Designing a minibinder against an EthD family reductase

An aspartate sits on a loop of our target, an EthD family reductase, just ahead of a short strand. Our starting design, a 94-residue minibinder, surrounds it with side chains and pairs its own second strand with the target's backbone. All structures and outcomes here are computed predictions, and none has been measured.

Target sequence: MDHAKPQGKHMFKAIFALRRKPGMSQAEFRDFWLNDHAPKVAKIPGLRKYVVDIARDEEADRRVDGYATVWFDDQAAFQAGFGGDYARTEVLPNNANFNRMDEILTLDVTEHVIR

Starting binder: MSIEKKRKLLEEIKELMKKVKPDMVIFSFKDGRMSMFSPQNIEEFDPEKQLKRLEEVKDKDFQIIIIYGGEIETVESLESLKKALEELREKLKE

The pairing runs from target Met101, past that aspartate, Asp102, to Thr106. Nearby, target Arg88, Leu92 and Asn95 offer a helical surface. Each design below changes the binder and is compared with the reference, the best design so far.

Binder Arg33, on the pairing strand, rests against target Leu105. Would you expect Arg33→Lys to destabilise the complex?

Result: Yes, the model predicts a large loss of stability. Lysine only grazes target Ile104 and Leu105. Binder Gln40 gains contact with target Ala96, but binder Glu44 ends up near the like-charged target Asp102. Keeping the positive charge apparently cannot make up for lost packing.

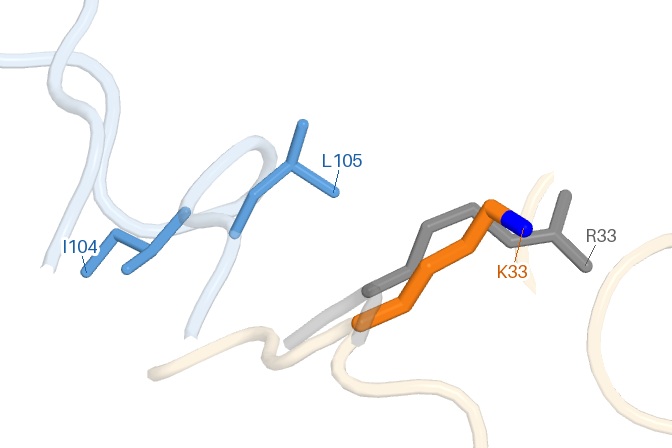
Arg33→Lys, with the old side chain in gray, the new one in orange, and target Ile104 and Leu105 in blue. Only one of the repeated predictions is pictured each time, with dashes for its possible hydrogen bonds; the text follows the consensus of the predictions, so the two can differ.

Binder Arg53, in the second helix, hydrogen-bonds to the backbone of target Asp102. Does binding survive Arg53→Phe intact?

Result: Yes, and predicted binding improves. The ring loses the hydrogen bond and merely brushes Asp102, so the contacts do not explain the gain. This design becomes the reference.

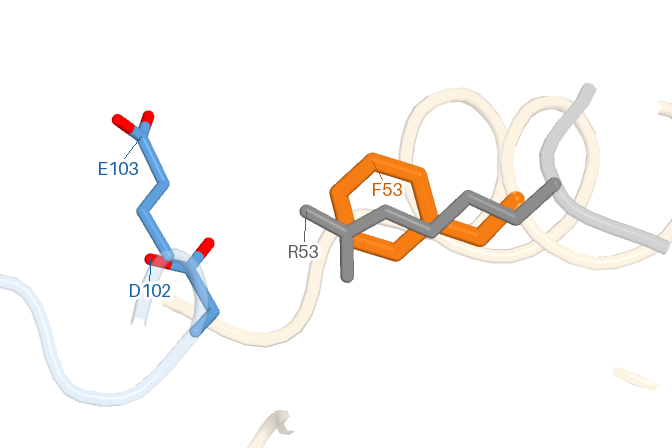
Arg53→Phe beside target Asp102 and Glu103.

Binder Lys19, in the first helix, makes no lasting target contact. Does the Lys19→Glu variant bind more tightly than the reference?

Result: No, it is predicted to bind about as tightly. Glutamate also stays clear of the target, probably why reversing the charge matters little. The change is not kept.

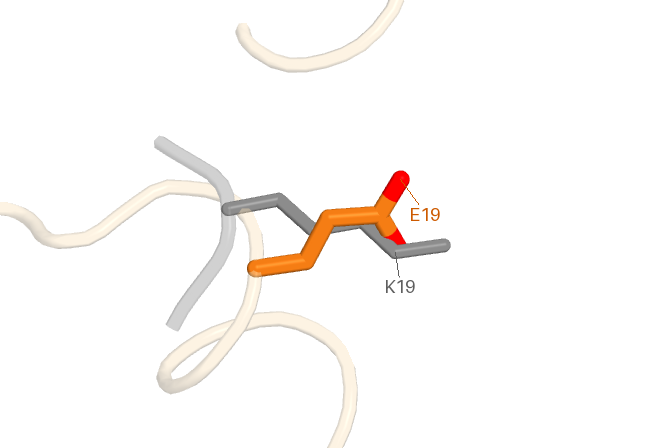
Lys19→Glu, with no target residue close enough to draw.

Along the pairing strand, binder Gly32 hydrogen-bonds to target Thr106, while binder Ser35 and Phe37 hold target Asp102. Binder Met36 nestles among target Leu92, Asn95, Met101 and Ile104. How does Gly32→Leu + Ser35→Ala + Met36→Leu + Phe37→Ile change affinity?

Result: Predicted affinity falls sharply. The hydrogen bonds these positions made to target Thr106, Asp102 and Met101 vanish, and binder Asp31 lies near the like-charged target Asp108. The strand seems to loosen, though no single change can be blamed.

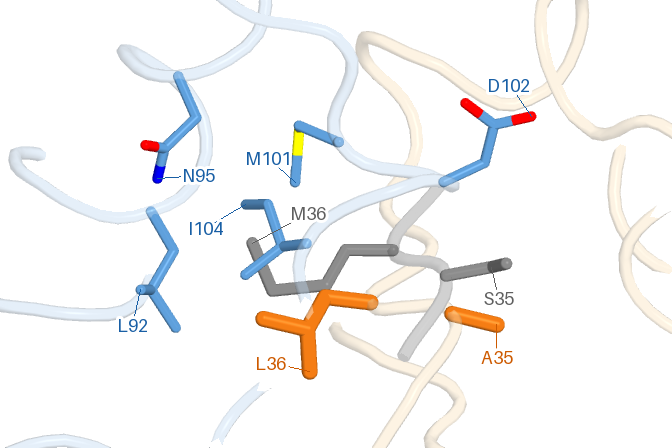
Met36→Leu + Ser35→Ala among target Leu92, Asn95, Met101, Asp102 and Ile104.

Binder Glu44 reaches from a loop to form a salt bridge with target Lys21. Would you expect Glu44→Leu to destabilise the complex?

Result: Yes, the modelled complex is less stable. Leucine only skims target Asp102, and binder Met24 loses contact with target Met101. The missing charge pair is the likely cost.

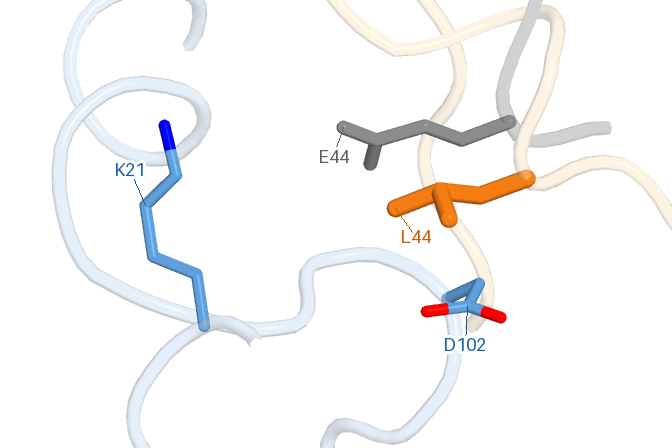
Glu44→Leu near target Lys21 and Asp102.

Binder Met24, on the first strand, lies against target Leu92, Pro93 and Met101. Does binding survive Met24→Tyr intact?

Result: No, predicted binding weakens greatly. Tyrosine touches Leu92 and hydrogen-bonds to its backbone, and binder Asp23 gains a salt bridge with target Arg88, but the Pro93 and Met101 contacts disappear. A flexible chain probably fits this nonpolar patch better than a rigid ring.

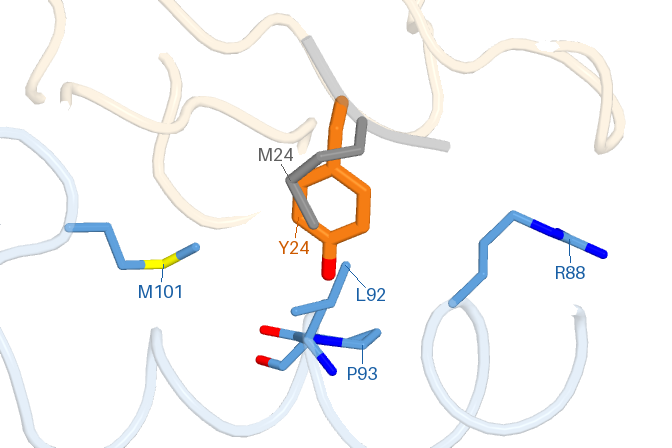
Met24→Tyr against target Arg88, Leu92, Pro93 and Met101.

Besides its packing around target Leu92 and Ile104, binder Met36 pairs backbones with target Met101. Does the Met36→Ser variant bind more tightly than the reference?

Result: No, it is predicted to bind far less tightly. The model cannot place the binder reliably. Serine is presumably too small and polar for this largely hydrophobic spot.

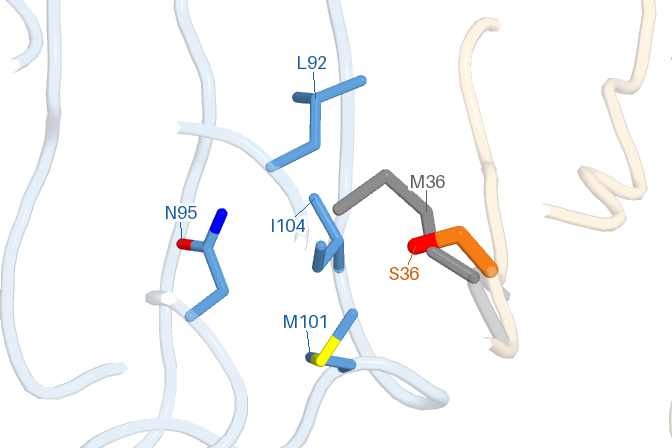
Met36→Ser, overlaid on the reference pose, with target Leu92, Asn95, Met101 and Ile104.

Leucine offers a hydrophobic side chain for that same spot. How does Met36→Leu alone change affinity?

Result: It lowers predicted affinity. Leucine keeps the backbone bond and its contacts with target Leu92 and Met101, but loses Asn95 and Ile104. Binder Met24 also slips off target Met101. Methionine's longer, unbranched reach appears to matter.

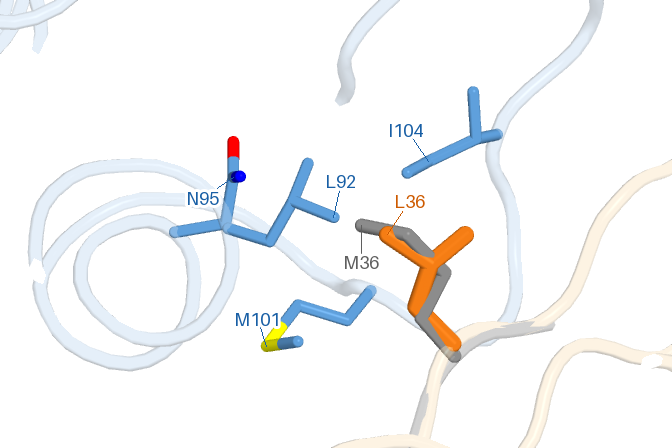
Met36→Leu among target Leu92, Asn95, Met101 and Ile104.

Binder Met24 covers the patch around target Leu92, and binder Ser35 hydrogen-bonds to the backbone of target Asp102. Binder Gln40 grazes target Pro93 and Ala96, as binder Ile72 does target Gly83. Would you expect Met24→Tyr + Ser35→Arg + Gln40→Arg + Ile72→Phe to destabilise the complex?

Result: Yes, severely, according to the model, which finds no dependable arrangement. The tyrosine was damaging alone and may contribute, but the other changes cannot be judged separately.

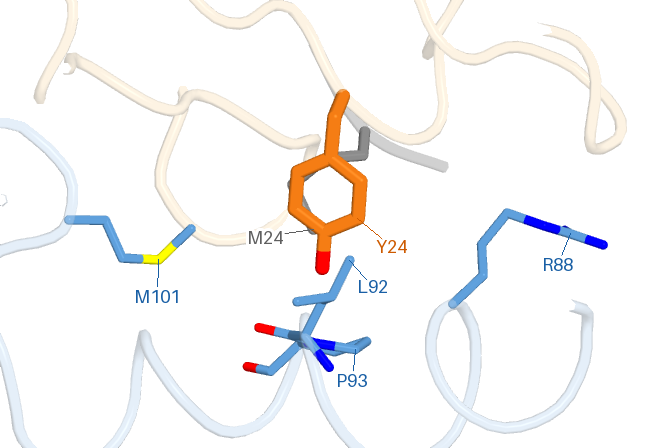
Met24→Tyr from this combination, with target Arg88, Leu92, Pro93 and Met101.

Binder Met34 contacts target Phe16, Ile104 and Thr106, next to the spot filled by binder Met36. Binder Gln50 brushes target Asp102, and binder Ile67 leans on target Arg88. Does binding survive Met34→Arg + Met36→Phe + Gln50→His + Ile67→Pro intact?

Result: No, it is predicted to weaken. Backbone pairing persists and arginine hydrogen-bonds to target Thr106, but the replacements for the methionines miss target Phe16, Leu92 and Asn95. Binder Ser35 and Phe37 also loosen their hold on target Asp102. Poorer side-chain packing plausibly explains the loss.

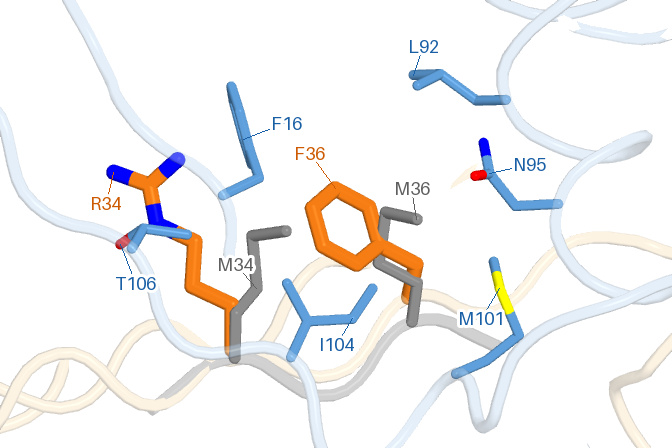
Met34→Arg + Met36→Phe with target Phe16, Leu92, Asn95, Met101, Ile104 and Thr106.

Binder Gly70 sits in a loop just within reach of target Arg88. Does the Gly70→Gln variant bind more tightly than the reference?

Result: No, about as tightly in the model. The glutamine finds no regular partner, although binder Gln40 settles against target Ala96. This position seems peripheral, and glycine stays.

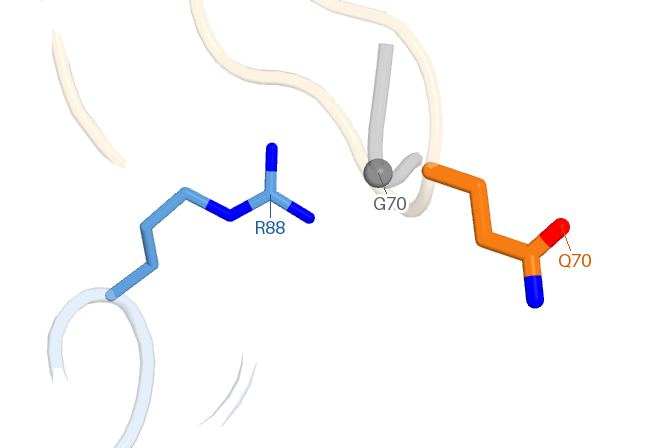
Gly70→Gln near target Arg88.

Binder Ile72, on the fourth strand, makes only glancing contact with target Gly83. How does Ile72→Arg change affinity?

Result: Predicted affinity is essentially unchanged. Arginine touches Gly83 just as lightly, suggesting there is little to gain or lose here. Binder Lys49 adds packing against target Glu103, but the reference stands.

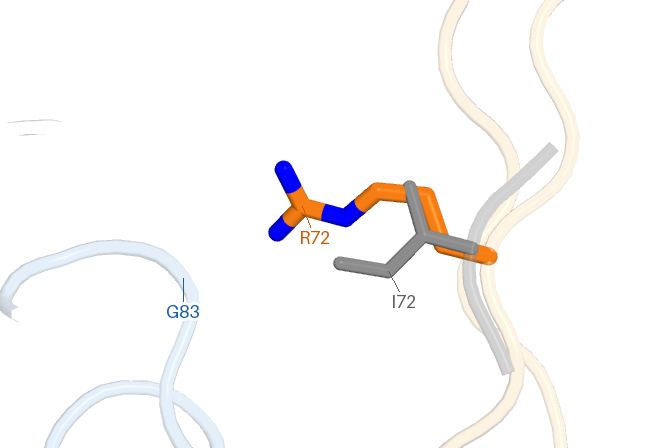
Ile72→Arg near target Gly83.

Binder Asn41, in the loop after the pairing strand, lightly touches target Ala96 and Met101. Would you expect Asn41→Asp to destabilise the complex?

Result: Yes, computed stability drops steeply. Aspartate sits against Ala96. A negative charge may be costly beside nonpolar residues and an already acidic target loop, though the contacts alone do not explain so large an effect.

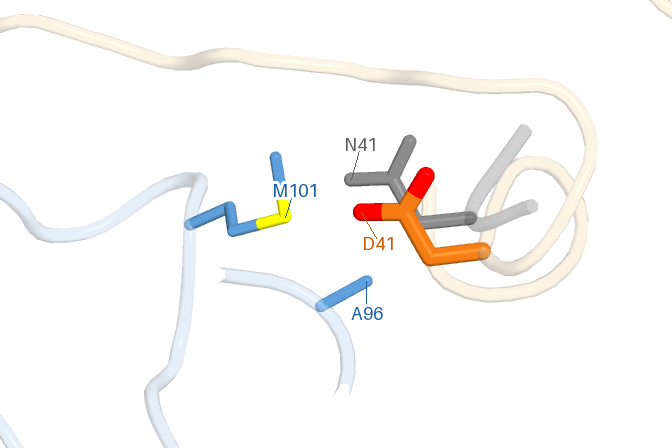
Asn41→Asp beside target Ala96 and Met101.

Binder Gly32, Ser35 and Met36 hydrogen-bond to target Thr106, Asp102 and Met101 respectively, while binder Asn41 skirts target Ala96. Does binding survive Gly32→Met + Ser35→Arg + Met36→Phe + Asn41→Ile intact?

Result: No, predicted binding is much weaker, and the binder's placement becomes uncertain. Several bulkier side chains may keep the two strands from meeting.

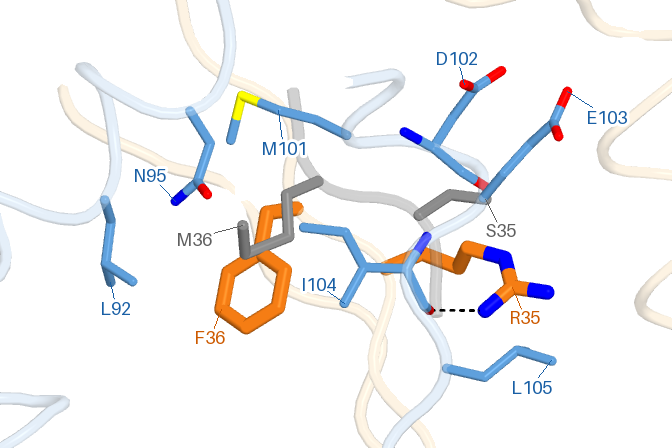
Met36→Phe + Ser35→Arg with target Leu92, Asn95 and Met101 through Leu105.

Binder Phe37 presses on target Asp102, which binder Gln50 only grazes. Binder Glu44 pairs with target Lys21, and binder Ser38 has no consistent partner. Does the Phe37→Leu + Ser38→Gly + Glu44→Asn + Gln50→Glu variant bind more tightly than the reference?

Result: No, far less tightly by prediction, with no trustworthy binding geometry. Removing a salt bridge, loosening a loop and adding an acid near target Asp102 could each contribute.

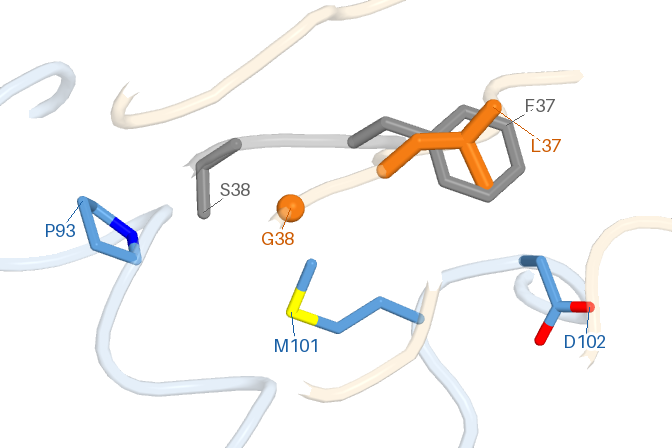
Phe37→Leu + Ser38→Gly near target Pro93, Met101 and Asp102.

Binder Gln40, a loop residue, hovers at the edge of target Pro93 and Ala96. How does Gln40→Leu change affinity?

Result: Modelled affinity stays about the same. Leucine makes firmer contact with Ala96, but apparently gains too little from that small side chain to matter. Glutamine is retained.

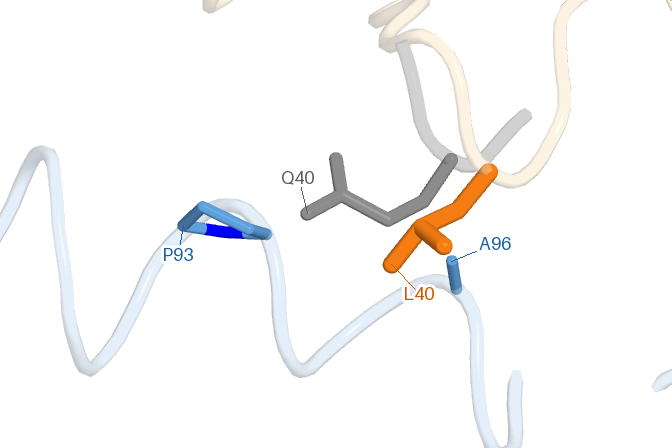
Gln40→Leu beside target Pro93 and Ala96.

Binder Gly32, Ser35 and Met36 fasten the pairing strand to target Thr106, Asp102 and Met101, and binder Glu44 bridges to target Lys21. Would you expect Gly32→Leu + Ser35→Lys + Met36→Asn + Glu44→Tyr to destabilise the complex?

Result: Yes, the predicted complex is far less stable, and no convincing pose emerges. Losing a hydrophobic anchor and a charge pair together is a plausible cause.

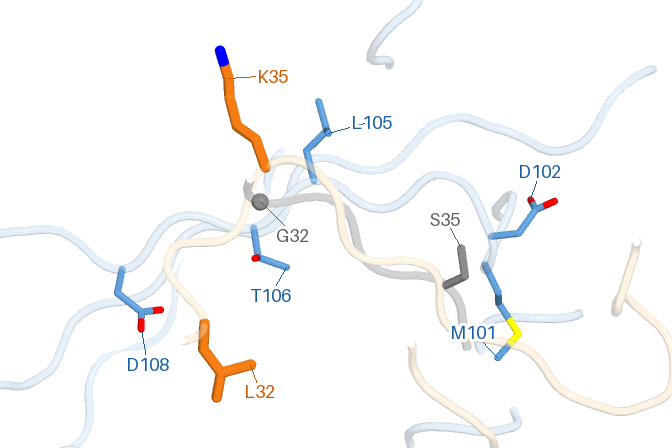
Gly32→Leu + Ser35→Lys, overlaid on the reference pose, with target Met101, Asp102, Leu105, Thr106 and Asp108.

Back in the loop, binder Gln40 still only brushes target Pro93 and Ala96. Does binding survive Gln40→Ile intact?

Result: No, it weakens in the model. Isoleucine meets Ala96 as leucine did, and binder Lys49 gains packing with target Glu103, so the contacts offer no explanation. Branching right next to the backbone may suit this loop poorly.

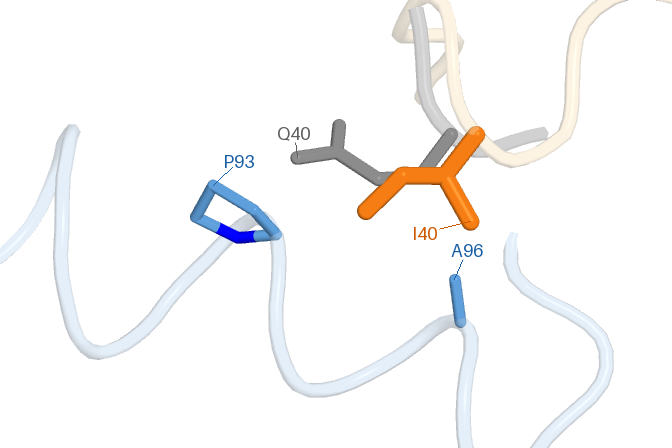
Gln40→Ile beside target Pro93 and Ala96.

Binder Arg33 lies on target Leu105, and binder Ile67, on the third strand, meets target Arg88. Binder Ser38 and Tyr68 have no regular target contacts. Does the Arg33→Met + Ser38→Ala + Ile67→Phe + Tyr68→Gln variant bind more tightly than the reference?

Result: Yes, it is predicted to bind far more tightly, and becomes the reference. The new methionine spans target Glu103 and Leu105, alanine grazes target Pro93 and Met101, phenylalanine rests on target Arg88, and glutamine stays free of the target. Binder Met24 loses target Met101. Broader packing along the strand, or an aromatic ring against arginine, could be responsible, but no design isolates either.

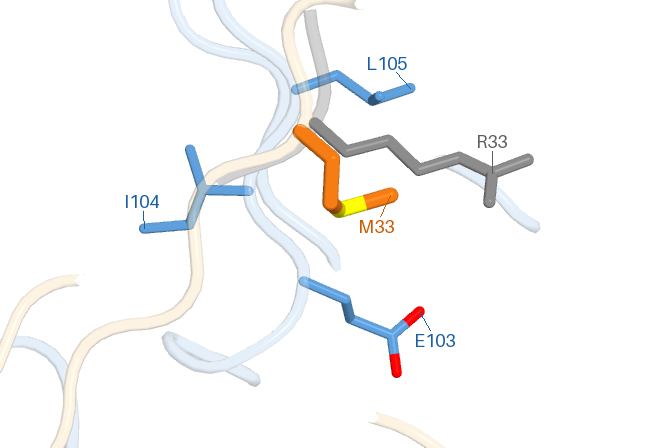
Arg33→Met beside target Glu103, Ile104 and Leu105.

That design is the best overall, with far better predicted binding than the start. It carries Arg33→Met + Ser38→Ala + Arg53→Phe + Ile67→Phe + Tyr68→Gln.

Final binder: MSIEKKRKLLEEIKELMKKVKPDMVIFSFKDGMMSMFAPQNIEEFDPEKQLKFLEEVKDKDFQIIIFQGGEIETVESLESLKKALEELREKLKE

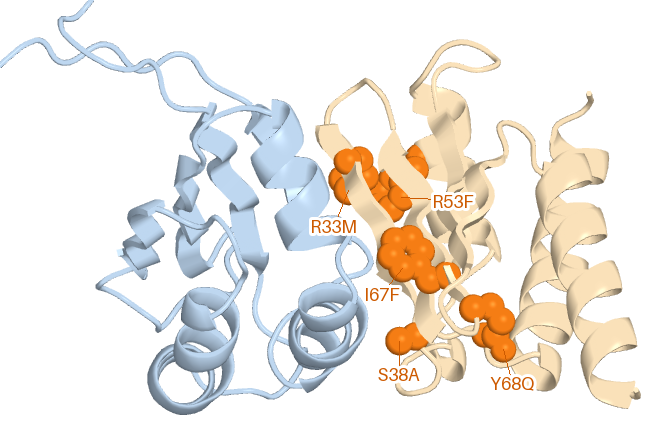
The final complex, with the target in pale blue, the binder in pale orange, and side chains that differ from the start as orange spheres.

So what does this target want? The predictions favor a binder strand whose Gly32, Met34 and Met36 pair backbones with target Thr106, Ile104 and Met101. Flexible hydrophobic side chains support that pairing. Single changes argue for methionine at binder positions 24 and 36, while the case for it at 33 and 34 rests on combinations. So does the case for keeping binder Gly32 small, and for holding target Asp102 with binder Ser35 and Phe37.

Around the strand, the predictions favor an acid at binder position 44 to meet target Lys21, neutral asparagine at binder 41, and phenylalanine over arginine at binder 53. The best design also sets binder Phe67 against target Arg88 and keeps binder Lys49 bridged to target Asp102 and Glu103. Binder positions 19, 70 and 72 tolerate the single changes tried. The choices to avoid in the binder are tyrosine at 24, lysine at 33, serine or leucine at 36, isoleucine at 40, aspartate at 41, leucine at 44, and replacing several pairing-strand residues at once.